# A nanobody against a Fulvivirga LysM protein

The target is a LysM peptidoglycan-binding domain-containing protein from Fulvivirga, possibly one domain of it.

Target sequence: MTTQIKSKGIRTIHIVKESESLTTIAREFYGNPSLWKHIYEANIDKIKGPNNIKTGQKLIIPNLPK

Starting nanobody, numbered sequentially along the chain: QVQLQESGGGLVQPGGSLRLSCAASGSTLPMDVMGWYRQDPGKGRELVALINDRGDAYYAGSVKGRFTISRDNAKNTVYLEMSSLKPEDTAVYYCNADVIDLSGDLYEFWGQGTQVTVSS

A model of the two together, with the target as the first chain:
Amino acid sequence: MTTQIKSKGIRTIHIVKESESLTTIAREFYGNPSLWKHIYEANIDKIKGPNNIKTGQKLIIPNLPK
Amino acid sequence: QVQLQESGGGLVQPGGSLRLSCAASGSTLPMDVMGWYRQDPGKGRELVALINDRGDAYYAGSVKGRFTISRDNAKNTVYLEMSSLKPEDTAVYYCNADVIDLSGDLYEFWGQGTQVTVSS
């Protein structure tokens, strides 16, 4: 597996899939659904509330703070 | 500075096919997400299709089953193969790309647009 070395503040851009929520996305990327707020806060200018993500939406997935 | 150059637009009859291409130049990094939007005059841009660097694709419902997005990572190029074209597909099609640089900053780029016209 090749890891792309290009982000310190942003890990990747995720295209929201059908039936995903911020918690399922946090589980996918961080292994912990409780970390969903990090994704929410990185996308606050695009998401009006934590339950307002749409299929096809591009979301910033931040790296977690140490 | 990254520049996106679209090609492949034109006039086609209903039921016809076109292949759009968009090459990204001016970056040593691969694009993270590439895609296509389209716009009628006086309206906002509508998402058509997106593809990430892993090959995961999203399609708007209005084009699903008729359009195929693909990319060539070595050329930093995204393609939209359009088939079964309908008059409502008439629009200016814009290429879009996101890149995360080595510092972790996100940049978004847009092409100039290419006209697709579906008319008898």

Every structure here is modelled, and every verdict on binding is a prediction drawn from those models, not a measurement.

## The surface around target Ile13, Ile15 and Lys58

Do L50F, L102Y, S103T and D105T together raise the nanobody's binding?

Prediction: They don't; they lower it, and the starting design remains the running best. In CDR2, Leu50 rests against target Ile15 and Lys58, while the three CDR3 positions make little or no contact. A rigid phenylalanine ring may fit poorly there, but the mutant has no reliable pose and the mutations cannot be separated.

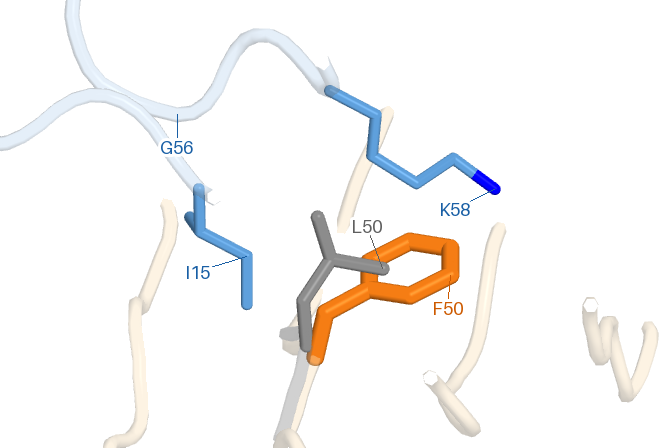
L50F is overlaid on the earlier pose near target Ile15, Gly56 and Lys58, with the old side chain gray, the new one orange and target residues blue. Here and below, any dashes link polar atoms that lie close in one sampled model; a bond that most other predictions lack is treated as absent in the text.

In short, what effect should N52Y, I100V, S103Q and G104N have?

Prediction: Much weaker binding. Binder Ile100, in CDR3, lies against target Ile10, Thr12 and Ile13, and valine offers that patch one carbon less. Gly104 skims target Ser7 through Ile10, where a side chain might crowd the loop. Both explanations are guesses, since the model cannot place this mutant with confidence.

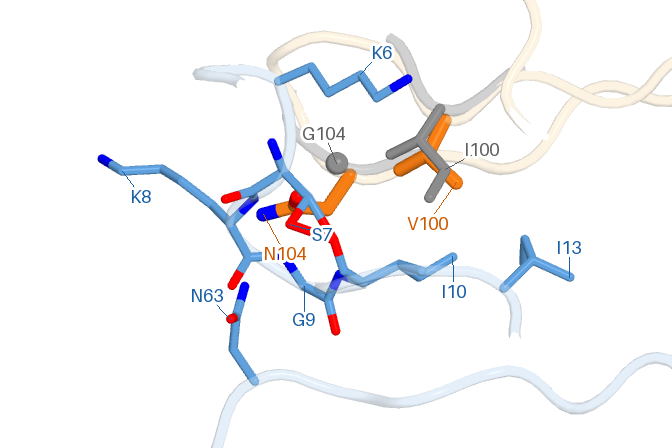
I100V and G104N are overlaid on the earlier pose beside target Lys6 through Ile10, Ile13 and Asn63.

If we introduce V33Y, should we expect the binder to improve?

Prediction: No, expect a decline. Val33, in CDR1, nestles among target Ile13, Ile15 and Lys58. No dependable pose emerges with tyrosine, suggesting that a site suited to a small hydrophobic group lacks room for a ring.

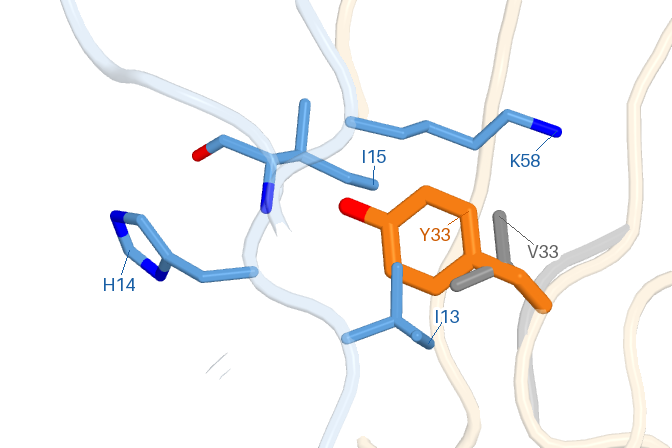
V33Y is overlaid on the earlier pose beside target Ile13, His14, Ile15 and Lys58.

Any binding benefit from N96W?

Prediction: None; it is a severe liability. Asn96, at the base of CDR3, hydrogen-bonds to target Lys58, which also forms salt bridges with binder Asp98 and Glu108. Tryptophan removes the accepting oxygen and adds bulk to this polar cluster. Either could explain the loss, though the mutant's pose is uncertain.

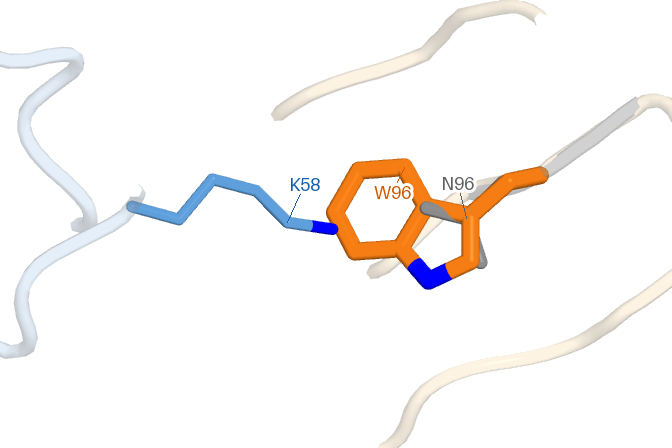
N96W is overlaid on the earlier pose next to target Lys58.

## The CDR3 tip and supporting positions

Does D105L damage the interface?

Prediction: No, binding likely holds. Binder Asp105 only grazes target Ile10, and leucine leans on target Lys8 instead. That new contact brings no clear gain, so this edge position seems not to need its charge in the starting design, which stays the running best.

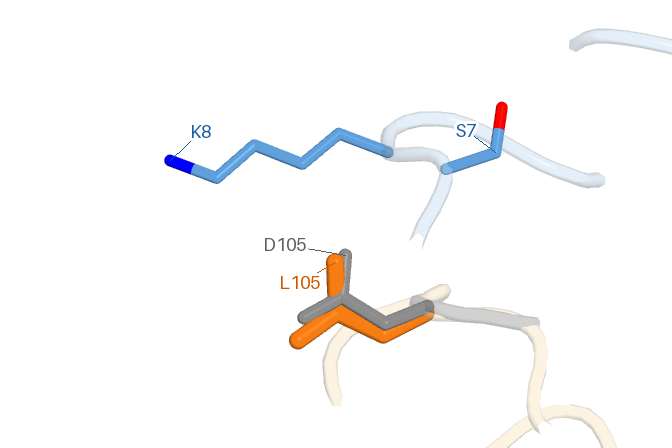
D105L is shown near target Ser7 and Lys8, with the old binder overlaid on the new pose.

Do Y58N and L102V raise binding?

Prediction: They don't; binding is flat. In CDR2, Tyr58 covers target Ile15, Thr55 and Gly56, whereas asparagine keeps only Ile15. Binder position 102 has no lasting contact with either side chain. The ring's extra reach appears dispensable, but the mutant is not carried forward.

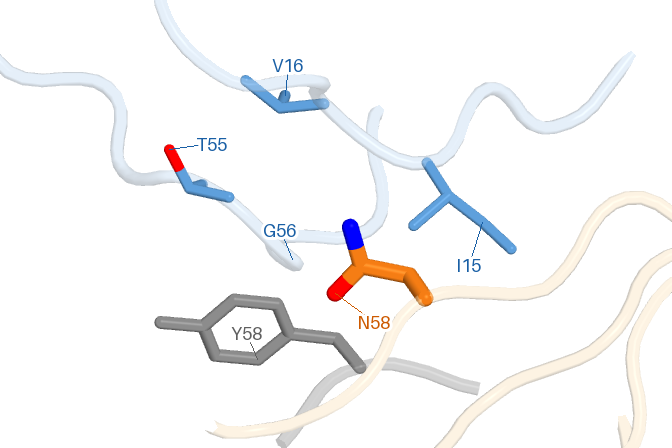
Y58N is shown beside target Ile15, Val16, Thr55 and Gly56.

What is the expected effect of D32N, Y58T, G104S and L106Y?

Prediction: Much stronger binding. This mutant becomes the running best, and all four mutations carry forward.

Binder Leu106 lies on target Ile13 and Ile60. Tyrosine keeps both, extends to Lys6, Ser7 and Ile10, and forms backbone hydrogen bonds with Lys6 and Ser7. Where Gly104 only skimmed the surface, Ser104 pairs its backbone with target Gly9 and Ile10. These bonds join main chain to main chain, so the side chains presumably help by positioning the loop.

Binder Asn32 gains a contact with target Ile13 that aspartate lacked, and Thr58 retains only Ile15. Elsewhere, binder Gln1 and Tyr107 reach target Thr3, and Asp98 reaches Ile13. CDR3 pairing with the target's N-terminal stretch plausibly explains the gain, but no single mutation can take the credit.

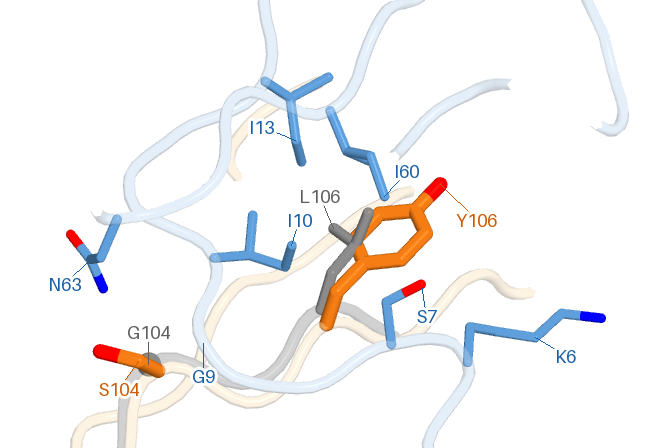
L106Y and G104S are shown with target Lys6, Ser7, Gly9, Ile10, Ile13, Ile60 and Asn63, the old binder overlaid on the new pose.

If we add V33L and S104E, should the binder improve?

Prediction: No, expect no meaningful change, so neither is kept. Binder Glu104 preserves serine's backbone bonds to target Gly9 and Ile10 and adds a hydrogen bond to Asn63. Leu33 keeps target Ile15 but trades Ile13 for Lys58, and binder Asn32 also loses Ile13. Gains and losses may cancel, or all may be minor.

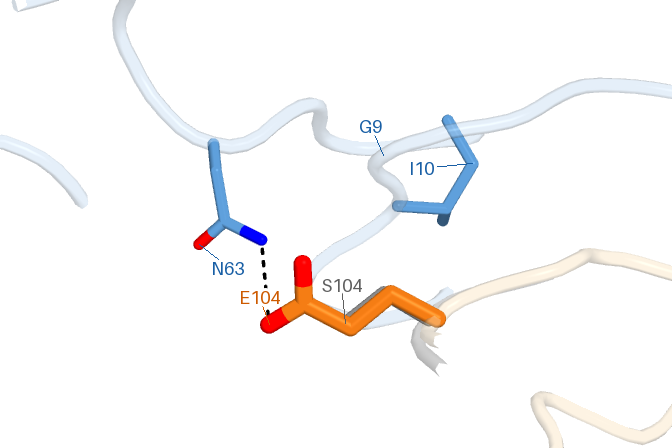
S104E is shown with target Gly9, Ile10 and Asn63.

Is there any benefit from D105G?

Prediction: None; it is a liability. In the running best, binder Asp105 rests on target Ile5, while glycine merely brushes Ile10. The pose shifts, binder Ser104 loses its hold on target Gly9, and Gln1 leaves Thr3. Since leucine was tolerated here earlier, the trouble may be glycine's flexibility more than the missing charge.

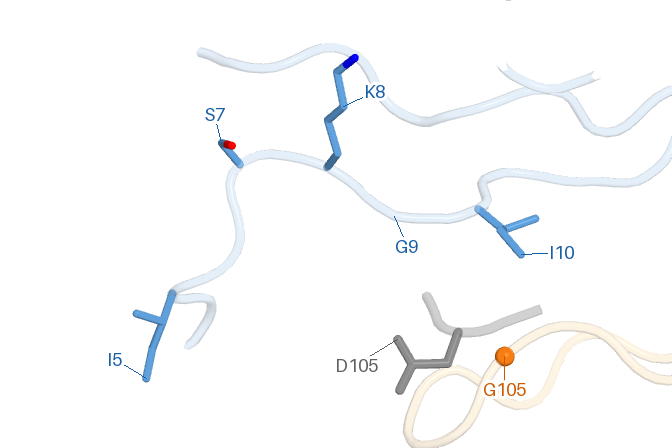
D105G is shown near target Ile5, Ser7, Lys8, Gly9 and Ile10.

Does S104M harm the interface?

Prediction: Yes, binding likely suffers badly. Methionine touches target Ile10, but serine's backbone bonds to Gly9 and Ile10 disappear. Binder Tyr106 also loses its bond and packing with target Lys6, and Gln1 loses Thr3. Length alone is a poor explanation, because glutamate was accommodated. This spot may prefer a polar group that lets the backbones stay paired.

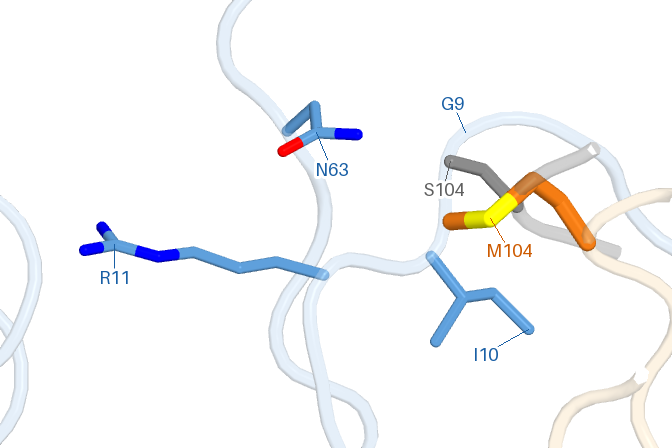
S104M is shown with target Gly9, Ile10, Arg11 and Asn63.

## The flanks of CDR3 and neighbouring loops

Do N32H, L50M, Y106L and F109N strengthen binding?

Prediction: They don't; they weaken it. Binder Leu106 keeps most of tyrosine's contacts but lets go of target Lys6, backbone bond included. His32 only brushes Ile13, on which asparagine rested, while Met50 keeps leucine's partners, Ile15 and Lys58. Binder Asn109 settles against target Thr2 and hydrogen-bonds to Gln4, where phenylalanine only grazed Thr2. That gain seems insufficient to offset the losses, which include binder Asp98's packing on target Lys58.

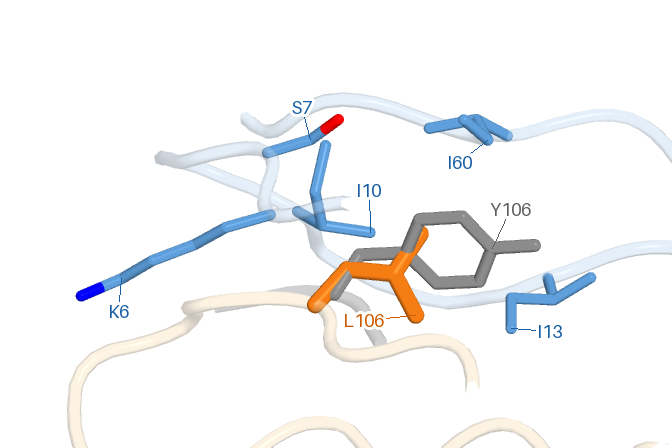
Y106L is shown with target Lys6, Ser7, Ile10, Ile13 and Ile60.

Briefly, what should Y106T and E108Y do to binding?

Prediction: Diminish it sharply. Threonine is probably too short to span target Lys6 to Ile60 as binder Tyr106 does. Replacing Glu108, which lies against target Lys6, removes the charge behind its salt bridge with Lys58. Without a trustworthy pose, we cannot tell which matters more.

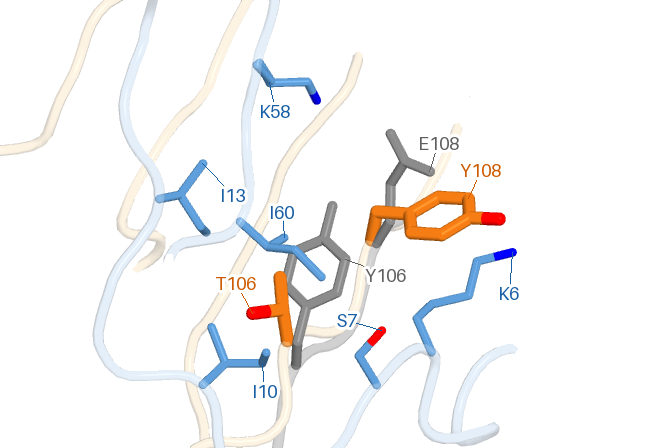
Y106T and E108Y are overlaid on the earlier pose among target Lys6, Ser7, Ile10, Ile13, Lys58 and Ile60.

Should we expect improvement from I51P, N52D, V99T and Y107D?

Prediction: No, expect a steep decline. Binder Tyr107 lies along target Thr3, Gln4 and Ile5, and aspartate replaces that broad surface with a small charged group. The other three positions scarcely touch the target, though proline at 51 could distort the start of CDR2. The model settles on no pose, so the cause stays open.

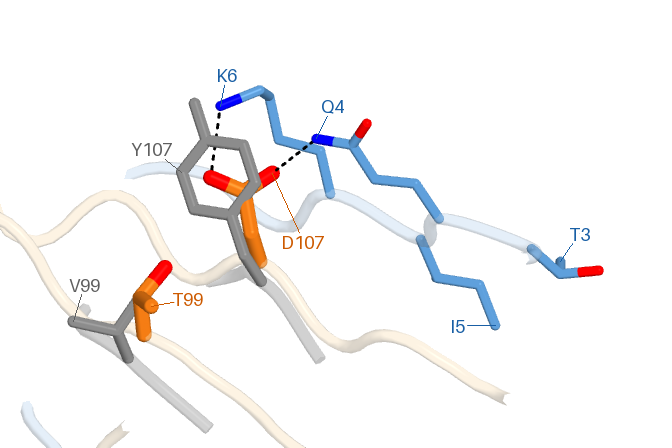
Y107D and V99T are shown with target Thr3, Gln4, Ile5 and Lys6.

Anything to gain from T58Y, S104E, D105G and Y106L?

Prediction: No, binding weakens. Binder Tyr58 recovers target Thr55 and Gly56, but CDR3 loosens. Leu106 keeps only Ile13 and Ile60, Gly105 barely reaches Ile5, and the backbone bonds from positions 104 and 106 vanish. Glu104 maintained its bonds when Asp105 and Tyr106 were present, so its fit seems to depend on its neighbours.

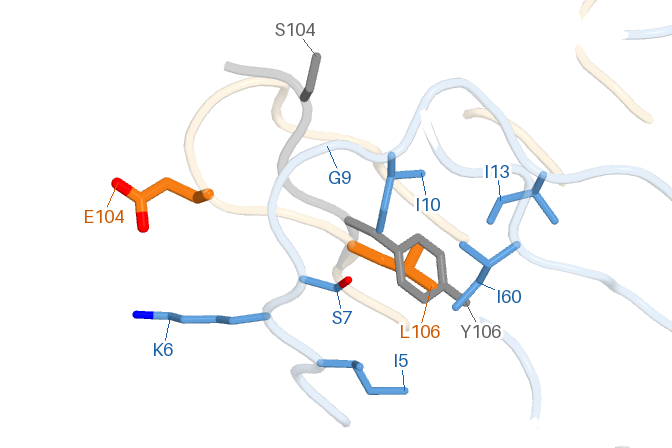
Y106L and S104E are shown with target Ile5, Lys6, Ser7, Gly9, Ile10, Ile13 and Ile60.

Would L50E, S104F, Y106V and Y107S damage the interface?

Prediction: Yes, probably severely. Binder position 50 brings a charge beside hydrophobic target Ile15, and position 104 puts a bulky nonpolar ring where serine pairs with Gly9 and Ile10. Both tyrosines lying along the target's N-terminal stretch shrink. Any of these could hurt, and no credible pose is available to distinguish them.

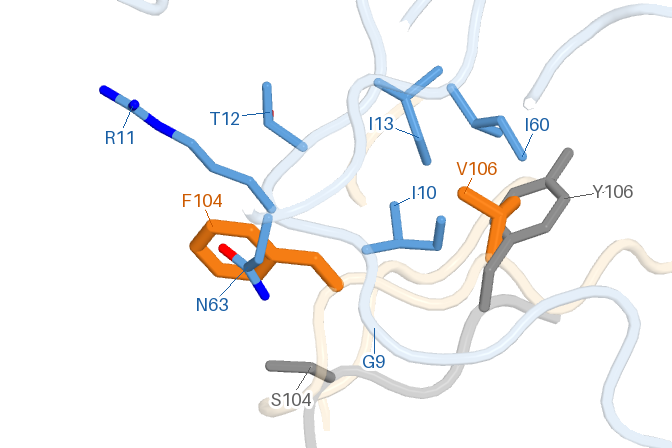
Y106V and S104F are overlaid on the earlier pose near target Gly9 through Ile13, Ile60 and Asn63.

Do L50K, N52S, I100V and Y106V raise binding?

Prediction: They don't; they lower it greatly. Binder Lys50 would place a positive charge near target Lys58, and both valines offer less surface to Ile10 and Ile13. Binder Asn52 has only a glancing contact with Ile15 to lose. Repulsion and thinner packing are reasonable suspects, but the pose is again unresolved.

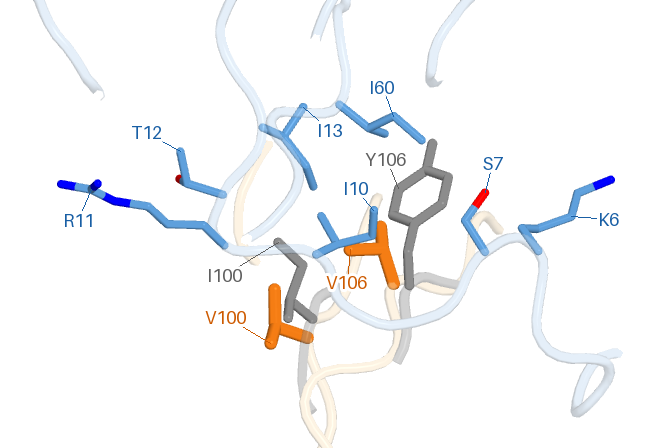
Y106V and I100V are overlaid on the earlier pose near target Lys6, Ser7, Ile10 through Ile13, and Ile60.

What is the likely effect of I100L?

Prediction: Weaker binding. Leucine keeps target Thr12 and Ile13 and picks up Arg11 and Ile60, but gives up Ile10. The pose shifts: binder Ser104 gains a hydrogen bond to target Arg11, while Gln1, Leu47 and Asp98 lose Thr3, Gly56 and Ile13, respectively. Leucine and isoleucine are isomers, so the position of the branch apparently matters for seating the loop.

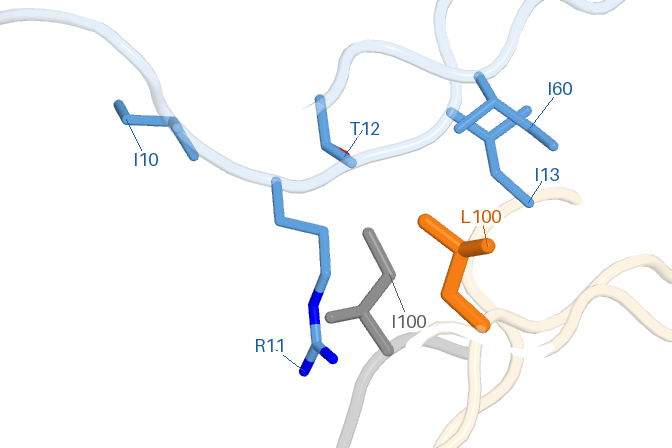
I100L is shown with target Ile10, Arg11, Thr12, Ile13 and Ile60.

## The outskirts of the interface

If we introduce D56E, should the binder improve?

Prediction: Yes, improvement is expected, and this mutant becomes the running best. Neither aspartate nor glutamate at this CDR2 position has a lasting contact with the target. Binder Val33 regains target Lys58, but it does so in several poorer mutants too. The contacts do not explain this gain.

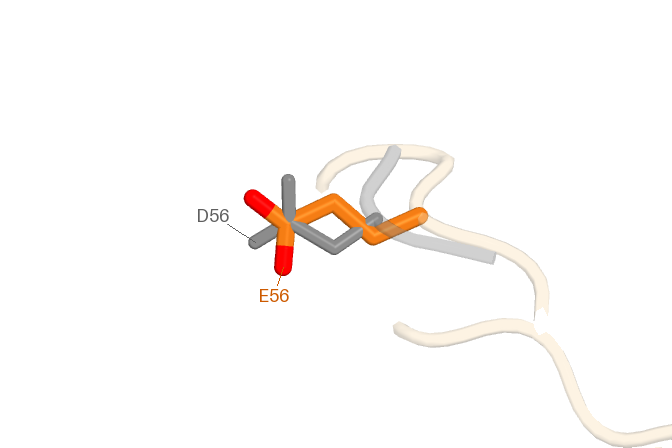
D56E is shown with no target residue close enough to be drawn.

Any binding benefit from D53N and V99L?

Prediction: Yes, there is a benefit, and both join Glu56 in the new running best. Neither position, 53 in CDR2 or 99 in CDR3, holds a steady contact before or after. Elsewhere, binder Asn32 gains a hydrogen bond to target Thr12, and Ser104 gains one to Asn63. The mutations may adjust the loops indirectly, though their separate roles are unknown.

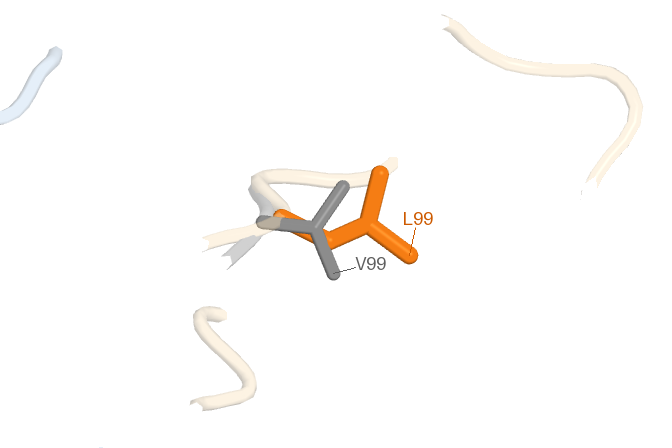
V99L is shown with no target residue near enough to appear.

## The whole interface

The best design overall carries D32N, D53N, D56E, Y58T, V99L, G104S and L106Y. It has a confidently modelled interface and is predicted to bind far better than the starting nanobody.

Final sequence: QVQLQESGGGLVQPGGSLRLSCAASGSTLPMNVMGWYRQDPGKGRELVALINNRGEATYAGSVKGRFTISRDNAKNTVYLEMSSLKPEDTAVYYCNADLIDLSSDYYEFWGQGTQVTVSS

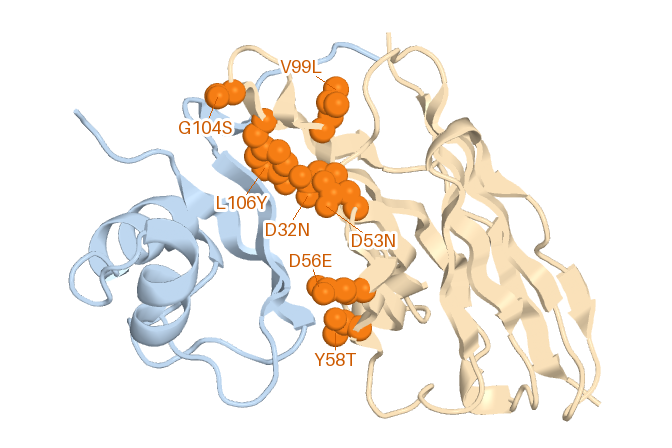
The final complex is shown with the target pale blue, the binder pale orange and the side chains that differ from the start as orange spheres.

What does this target want from a binder? The predictions favor a CDR3 whose backbone pairs with target Lys6, Ser7, Gly9 and Ile10. The preferred arrangement has a polar residue such as serine at binder position 104, a residue other than glycine at 105, and tyrosine at 106, reaching across to target Ile13 and Ile60. Binder Tyr107 extends the contact along target Thr3 to Ile5.

The hydrophobic surface of target Ile10, Ile13 and Ile15 is best met by closely fitting aliphatic side chains: valine at binder position 33, leucine at 50 and isoleucine at 100. Binder position 58 can be small. Target Lys58 favors polar and acidic partners, supplied by binder Asn96, Asp98 and Glu108. In the final model, Glu108 also forms a salt bridge with target Lys6, and Asp105 with Lys8.

The clearest things to avoid, each tested alone, are tyrosine at binder position 33, tryptophan at 96, leucine at 100, methionine at 104 and glycine at 105. Combined mutants also argue, less directly, against a charge at 50, smaller residues at 106 or 107, and losing the acid at 108. With that core intact, the predictions favor trying conservative mutations just outside the interface, where gains can appear without any direct contact.